The target is a Reelin domain-containing protein from Graphocephala atropunctata.

Target sequence: MRAFLLAVLIAFIGAGESQYSFTVSNPNSYDSFYGPVGEMTNNCKEFISSGSPSILSSEPYMDQMFGPYVFYTIKYLETKPEGNFPHGLVKLRFGGLNTRFAILSFTVDEPLTSYNFLTTLCW

Starting minibinder sequence: NKEKLEKRFEALFKEQSEYLKQLEKYEKEKDSKSGREKYKELQKILMEIDAEIKIVYKLYKKQ

Computed backbone of the complex, before any changes:
Amino acid sequence: MRAFLLAVLIAFIGAGESQYSFTVSNPNSYDSFYGPVGEMTNNCKEFISSGSPSILSSEPYMDQMFGPYVFYTIKYLETKPEGNFPHGLVKLRFGGLNTRFAILSFTVDEPLTSYNFLTTLCW
Amino acid sequence: NKEKLEKRFEALFKEQSEYLKQLEKYEKEKDSKSGREKYKELQKILMEIDAEIKIVYKLYKKQ
Repeated sequence: MRAFLLAVLIAFIGAGESQYSFTVSNPNSYDSFYGPVGEMTNNCKEFISSGSPSILSSEPYMDQMFGPYVFYTIKYLETKPEGNFPHGLVKLRFGGLNTRFAILSFTVDEPLTSYNFLTTLCW
Repeated sequence: NKEKLEKRFEALFKEQSEYLKQLEKYEKEKDSKSGREKYKELQKILMEIDAEIKIVYKLYKKQ
């Protein structure tokens, strides 16, 4: 039932495909931004995700789980680089809109650099 | 091994989404005792799913 309902939901949301594809169908693509997706509310929180210069590989991933822990769902999600170059890359791995958690993966484009991402999450 | 955990995430987030839709339905019915009881039951299920997601995430990060 669990996997069947996911497949059925995707099939039924053909016209609204872009909304669900932002949260489910693109878990492995990287972009220098994520979102903005959804509608901002009056309940938002901002988070900083950063890697330090002591991380010297172009491959290090930093996964971070975001979410309100109460009985709210994510209504808006956006992650963008903050500060100077080089920009890192961000990917939504799991969750996102209409779930309680978002798991984002952050990487850097070049070694010997740092990254700083600002994530805005609204519920 | 990491792939198994990713599939588990997908299943858990799908299950969460299904129960969240039910929770929204019963949020509108909290005026009745049966509606409030269903709402509380769904909250408990969602808390269990939250806990499972957190456990899988810990394992996933160690991969």

Every structure and effect described here is a computer prediction, not a measurement.

## Trial 1

What does L23->Q + Y57->F do to the binder? L23, on helix 1, grazes the target's F71. Y57, on helix 2, hydrogen bonds to the backbone of target D63 and M65 and rests against Q64, M65 and I103.

The variant ranks higher and becomes the incumbent, the best design so far. In a shifted pose, Q23 has no lasting contact, while F57 lies against D63, Q64, M65 and I103. The hydrogen bonds seem dispensable, though either substitution could account for the gain.

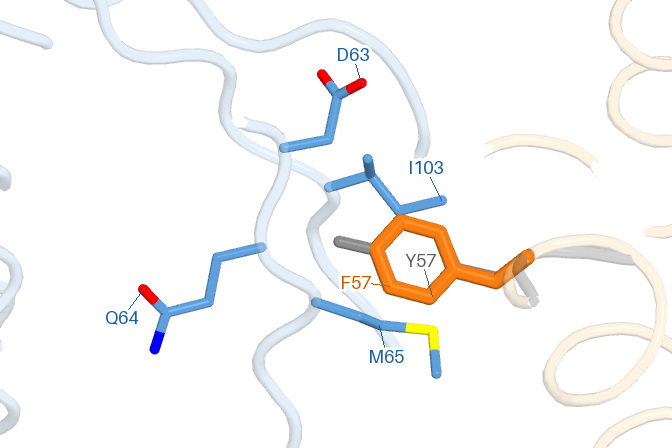
Y57->F beside target D63, Q64, M65 and I103, with the old side chain gray, the new one orange and target residues blue. Only one of the repeated predictions is pictured each time, with dashes for its possible hydrogen bonds; some don't hold up in repeat predictions, and the text doesn't count them.

## Trial 2

How does F13->H + L20->M fare? On helix 1, F13 covers target F94, G95, T99 and F101, and L20 meets T73 and R100.

The pair is expected to reduce affinity. H13 keeps only T99 and F101, while M20 adds T99. The binder moves, forming some new contacts but losing those of its M47 with F71 and its D50 packing against R100 and F101. A smaller, polar ring probably suits this largely nonpolar patch less well.

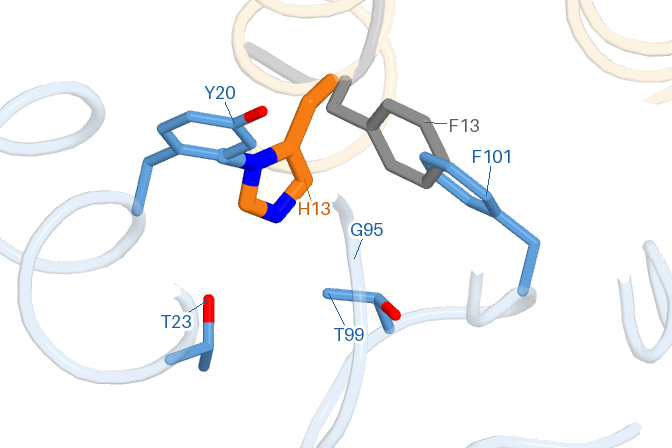
F13->H with target Y20, T23, G95, T99 and F101.

## Trial 3

What follows from E15->A + Y60->A? Binder E15 brushes the target's R2, and Y60, near the end of helix 2, leans on target D63.

The design ranks far lower, and no reliable binding arrangement emerges. Removing the large tyrosine ring is a plausible cause, but the lost glutamate may contribute.

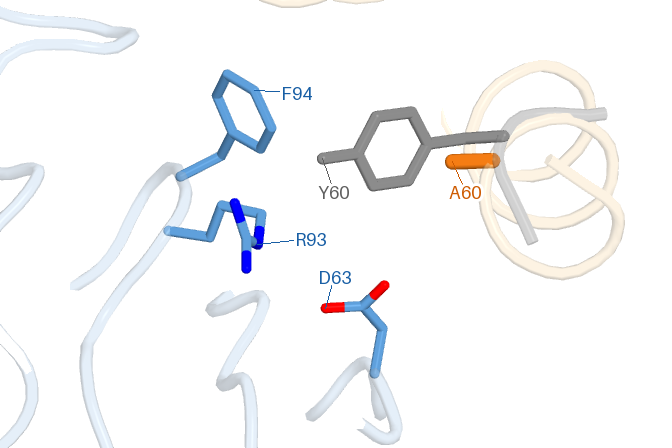
Y60->A with target D63, R93 and F94.

## Trial 4

What happens with L20->E, where the binder's leucine sits against target T73 and R100?

This is expected to be a much weaker binder, and it cannot be placed with confidence. Although the arginine might seem to invite an acid, the site probably needs a nonpolar side chain, since partly burying a carboxylate means stripping away its water.

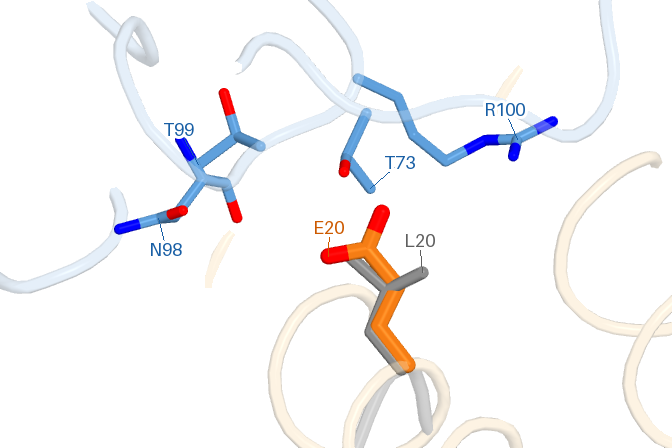
L20->E with target T73, N98, T99 and R100.

## Trial 5

Where does F9->Y + E10->H leave the design? On helix 1, F9 nestles against target F94 and I103, while E10 has no persistent partner.

The change is predicted to weaken binding sharply, leaving the pose uncertain. A hydroxyl between hydrophobic residues could be costly, though this trial cannot separate it from the histidine.

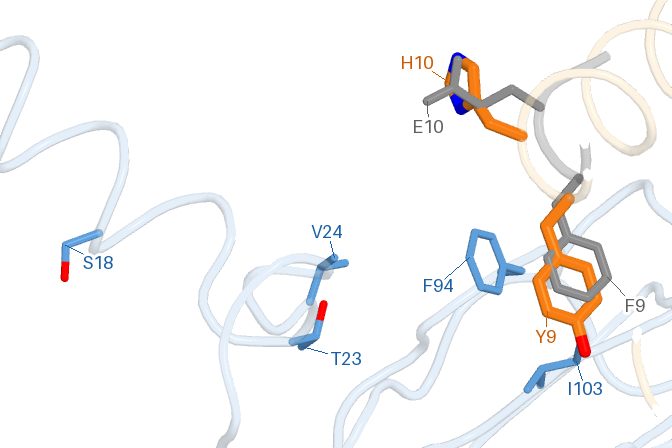
F9->Y + E10->H with target S18, T23, V24, F94 and I103.

## Trial 6

What is the effect of F9->I + F57->L? Binder F9 touches target F94 and I103, and F57 spans D63, Q64, M65 and I103.

The variant ranks far worse, with no dependable pose. Shrinking both side chains that flank I103 may leave too little hydrophobic contact, but their separate shares are unknown.

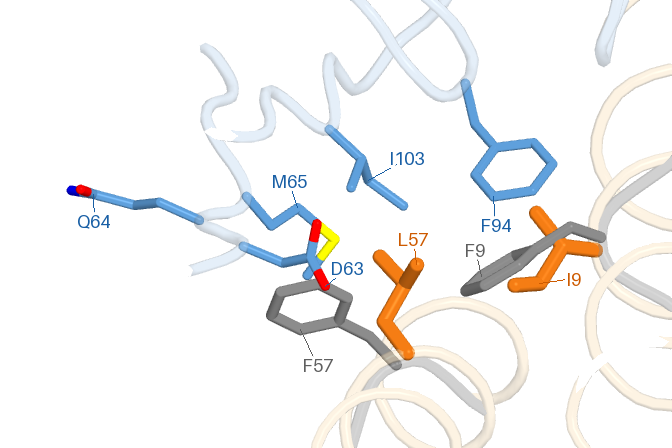
F9->I + F57->L with target D63, Q64, M65, F94 and I103.

## Trial 7

How does the binder respond to E6->V + Q43->S? E6, on helix 1, lies against target F94, and Q43, on helix 2, against F71.

It ranks lower. After a shift in pose, V6 still meets F94, but S43 has no regular contact. Serine may be too short to reach F71, and both new residues favor helices less than the old ones.

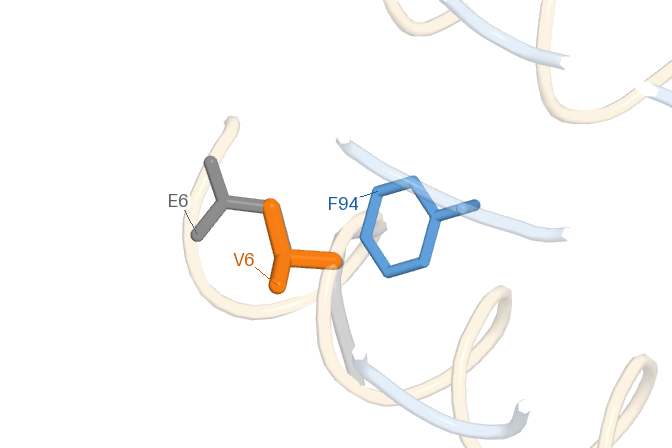
E6->V with target F94.

## Trial 8

What comes of F9->Q + Q16->R? Binder F9 contacts target F94 and I103, while Q16 lies along R100 and hydrogen bonds to its backbone.

The pair is expected to reduce affinity greatly, and the binder finds no convincing placement. Either change could be responsible: one puts a polar amide on a hydrophobic patch, and the other brings two positive charges together.

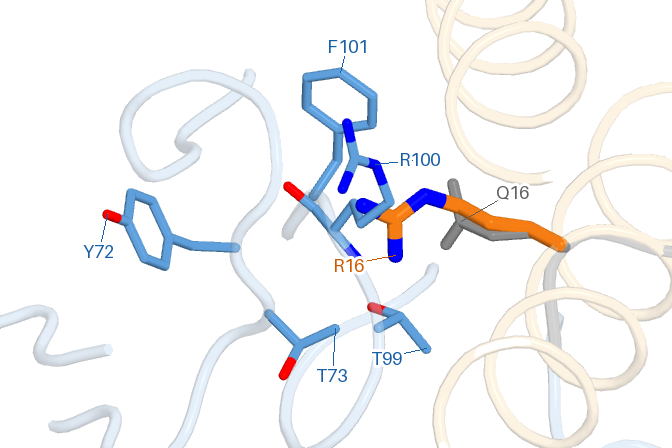
Q16->R with target Y72, T73, T99, R100 and F101.

## Trial 9

How does K4->E + L20->I compare with the incumbent? Binder K4 makes no consistent contact, and L20 rests on target T73 and R100.

The pair is predicted to strengthen binding and is carried forward. E4 stays clear of the target, while I20 adds T99 to the leucine's contacts. The pose adjusts, and binder E24 forms a salt bridge with target K75. Isoleucine's branched shape may fit the threonines better, although the charge reversal could also help.

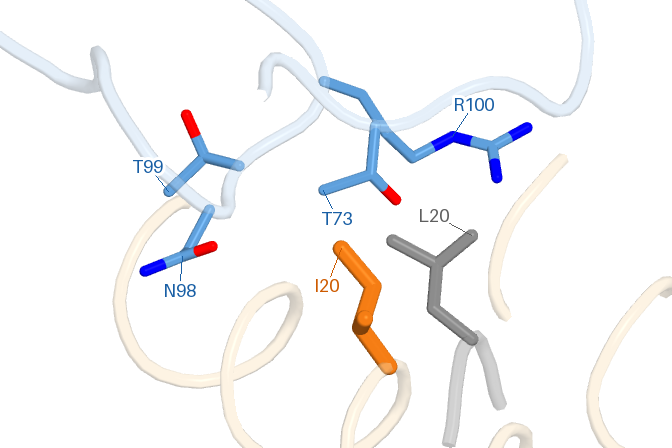
L20->I with target T73, N98, T99 and R100.

## Trial 10

What does E10->D do, given that binder E10 now lies against target F94?

It is expected to enhance affinity and joins the incumbent. The binder shifts, and D10 only skims F94. The shorter side chain may keep its charge away from the ring, but the contacts offer no firm explanation.

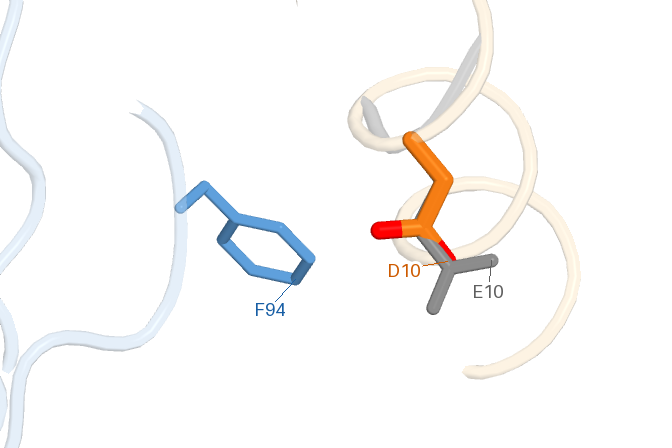
E10->D with target F94.

## Trial 11

What should be expected of F9->L + D50->N? Binder F9 meets target F94 and I103. D50, on helix 2, presses against R100 and F101 and forms a salt bridge with R100.

The design ranks much lower. L9 retains only F94, and the neutral N50 only F101. Binder Q43 gains a hydrogen bond to R100, but I20 leaves R100 and M47 leaves F71. The missing salt bridge is a likely cause, though two residues have changed.

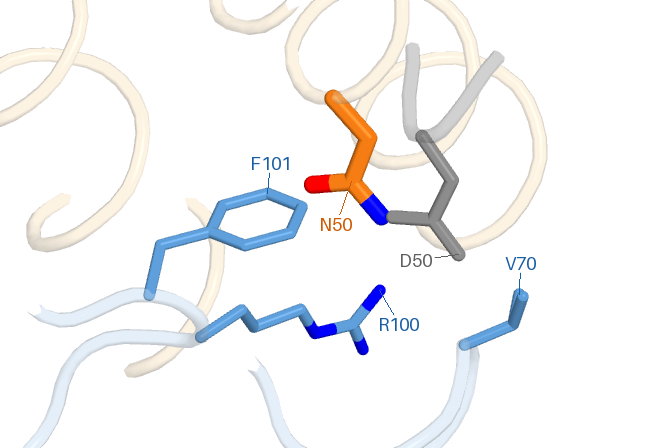
D50->N with target V70, R100 and F101.

## Trial 12

What about F9->L alone, at the binder's contact with target F94 and I103?

It ranks about the same, and the incumbent stays. L9 keeps F94 and gives up I103, so an aromatic ring appears unnecessary here. This points to D50->N as the main source of the previous loss, and to the value of a negative charge beside R100.

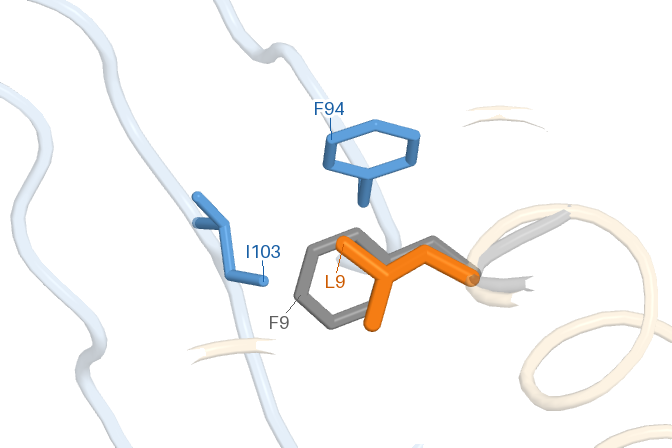
F9->L with target F94 and I103.

## Trial 13

And how does F9->Y fare alone, replacing the same binder ring against target F94 and I103?

The variant is expected to be a far weaker binder. Y9 still touches both residues, but the pose changes, bringing binder Y60 against target R93. Since leucine is tolerated, the hydroxyl's polarity or extra length is the likely problem, and it could also explain trial 5.

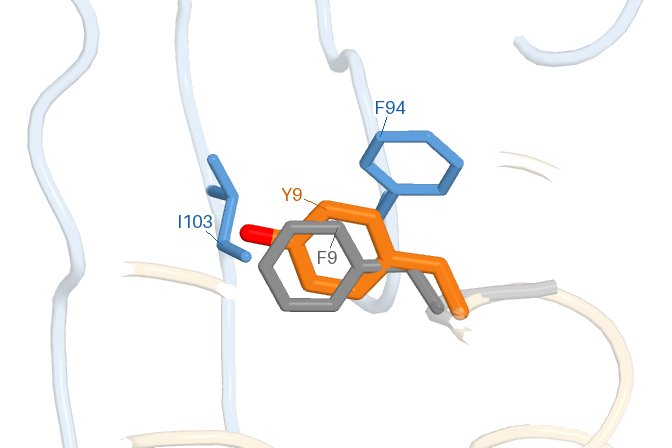
F9->Y with target F94 and I103.

## Trial 14

What results from F13->L + F57->Y? Binder F13 now covers target F94, G95, T99, F101 and I103, and F57 lies on D63, Q64, M65 and I103.

The pair ranks far worse. L13 loses I103, while Y57 regains its backbone hydrogen bonds but leaves Q64. Helix 2 picks up target P68 as the binder moves, and packing is lost at T99, F71 and R100. Phenylalanine may fit both sites better, though neither substitution is tested alone.

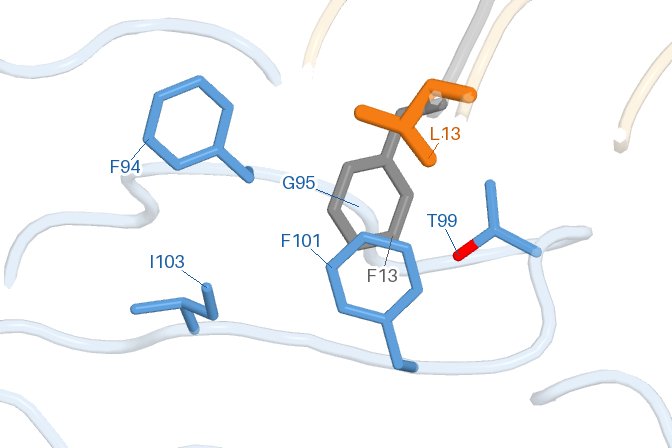
F13->L with target F94, G95, T99, F101 and I103.

## Trial 15

How does Q43->E + K54->I turn out? On helix 2, Q43 touches target F71, and K54 lies against F101.

The variant ranks better and becomes the incumbent. E43 keeps F71 and adds a salt bridge to R100, while I54 stays on F101. In the altered pose, binder I20 and D50 stop packing against R100, although D50 keeps its salt bridge. A second acid by the arginine and a nonpolar neighbor for F101 are both plausible contributors.

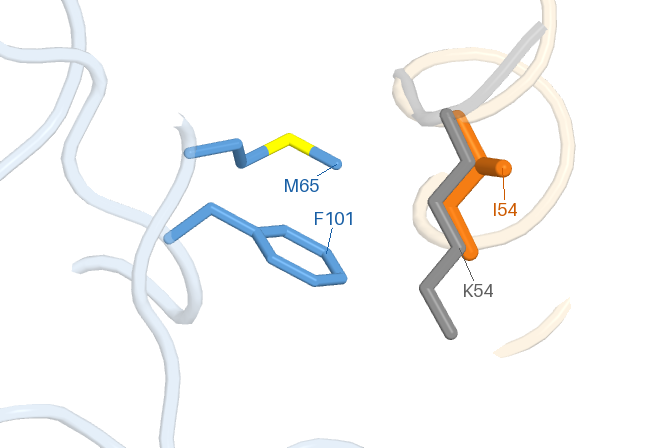
K54->I with target M65 and F101.

## Trial 16

What does R8->H + L46->F bring? Binder R8 has no stable contact, and L46, on helix 2, now rests against target R100.

It is predicted to weaken binding substantially. H8 remains unengaged and F46 still meets R100, but the binder shifts. Its D50 reaches target P68, while its Q16 hydrogen bond and E43 salt bridge to R100 disappear. The larger ring probably crowds the arginine, though an effect of H8 cannot be excluded.

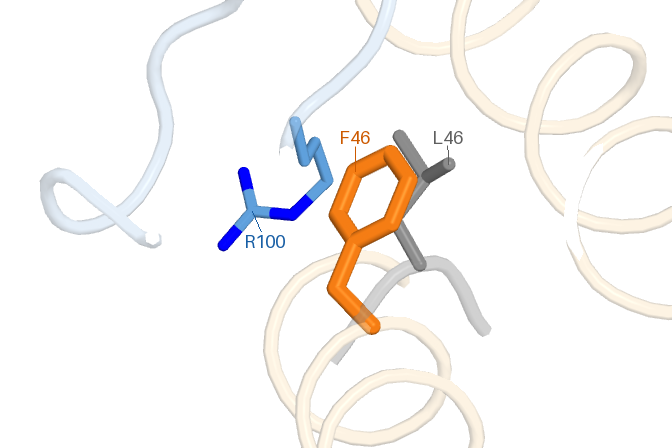
L46->F with target R100.

## Trial 17

What is the effect of K14->A, at a helix 1 position with no lasting target contact?

Predicted affinity is essentially unchanged, so the incumbent remains. A14 makes no contact either, and alanine presumably preserves the helix.

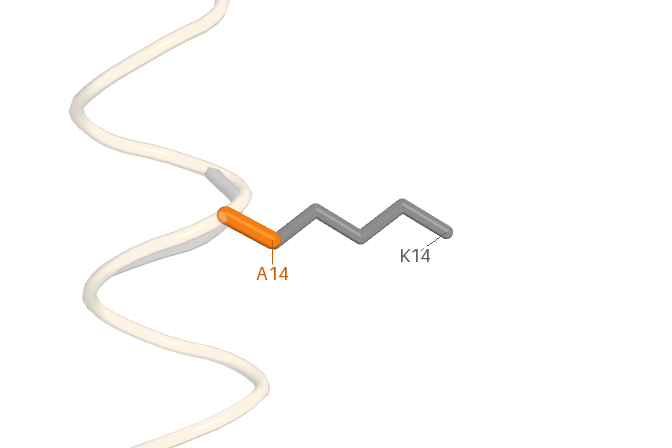
K14->A, with no target residue near enough to draw.

## Trial 18

How does E52->Q + K61->Q perform? On helix 2, E52 has no steady partner, and K61 just reaches target D63.

The variant ranks roughly level with the incumbent and is not adopted. Q52 stays unengaged, and Q61 grazes D63 as before. These charges appear to matter little, unless their effects cancel.

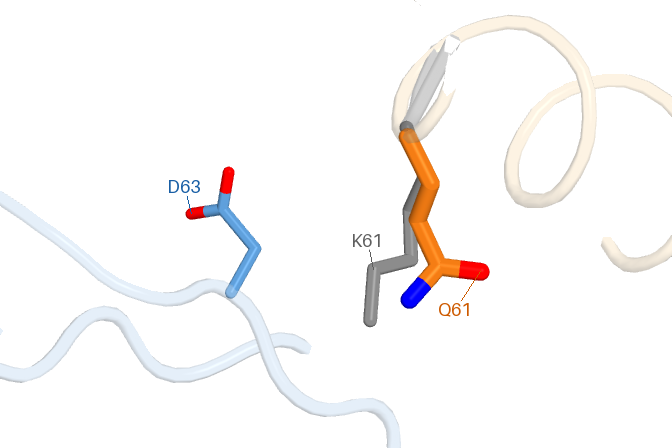
K61->Q with target D63.

## Trial 19

What happens with L46->W + I53->V? Binder L46 lies against target R100, and I53 against F101.

The pair is expected to reduce affinity markedly. W46 reaches F71, T73 and R100, and V53 keeps F101. In the displaced pose, binder Y60 rests on R93, but F13 loses T99 and I103, and Q16 loses its hydrogen bond. As in trial 16, bulk at position 46 may disturb better contacts elsewhere, though the smaller valine could share the blame.

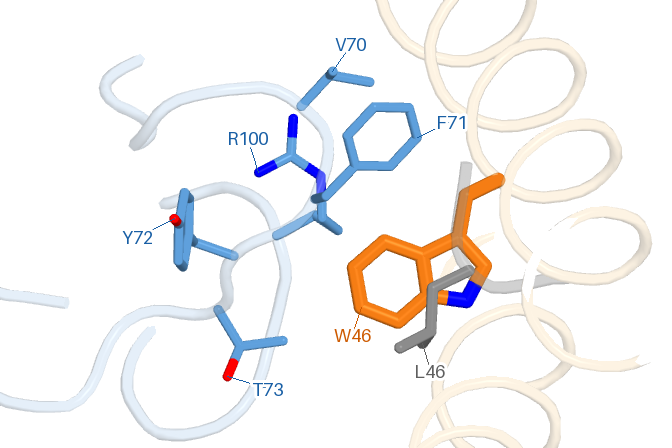
L46->W with target V70, F71, Y72, T73 and R100.

## What the target wants

The best design comes from trial 15 and carries K4->E + E10->D + L20->I + L23->Q + Q43->E + K54->I + Y57->F. It ranks far higher than the start, with a confidently predicted interface.

Final sequence: NKEELEKRFDALFKEQSEYIKQQEKYEKEKDSKSGREKYKELEKILMEIDAEIIIVFKLYKKQ

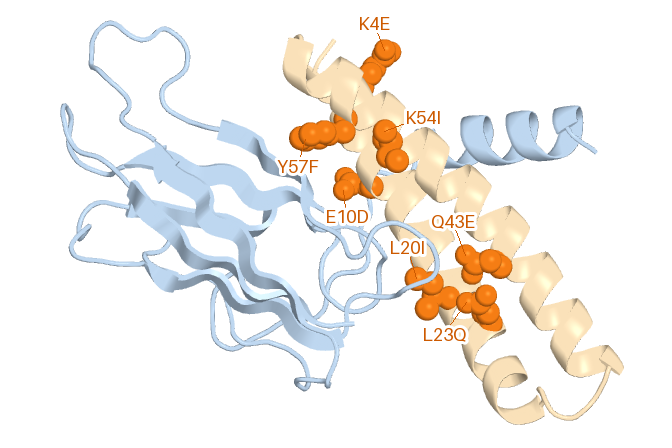
The final complex, with the target pale blue, the binder pale orange and side chains that differ from the start as orange spheres.

The predictions favor hydrophobic coverage of target F94, F101 and I103. Binder F9, F13 and F57 provide much of it, with leucine tolerated at position 9, while I53 and I54 lie on F101. Binder I20 fits against target T73 and T99, and M47 against F71.

Around target R100, they favor acids at binder positions 50 and probably 43, a glutamine at 16 to hydrogen bond to the backbone, and a modestly sized leucine at 46. At the edges, binder K2 and Y60 hydrogen bond to target Y61 and R93, respectively, E6 pairs with R93, and E24 with K75. Aspartate is preferred to glutamate at binder position 10, while 14, 52 and 61 appear tolerant.

The clearest things to avoid are tyrosine at binder position 9, glutamate at 20 and loss of the charge at 50. Paired substitutions also argue, less firmly, against smaller residues at 13, 57 and 60, arginine at 16 and large aromatic rings at 46.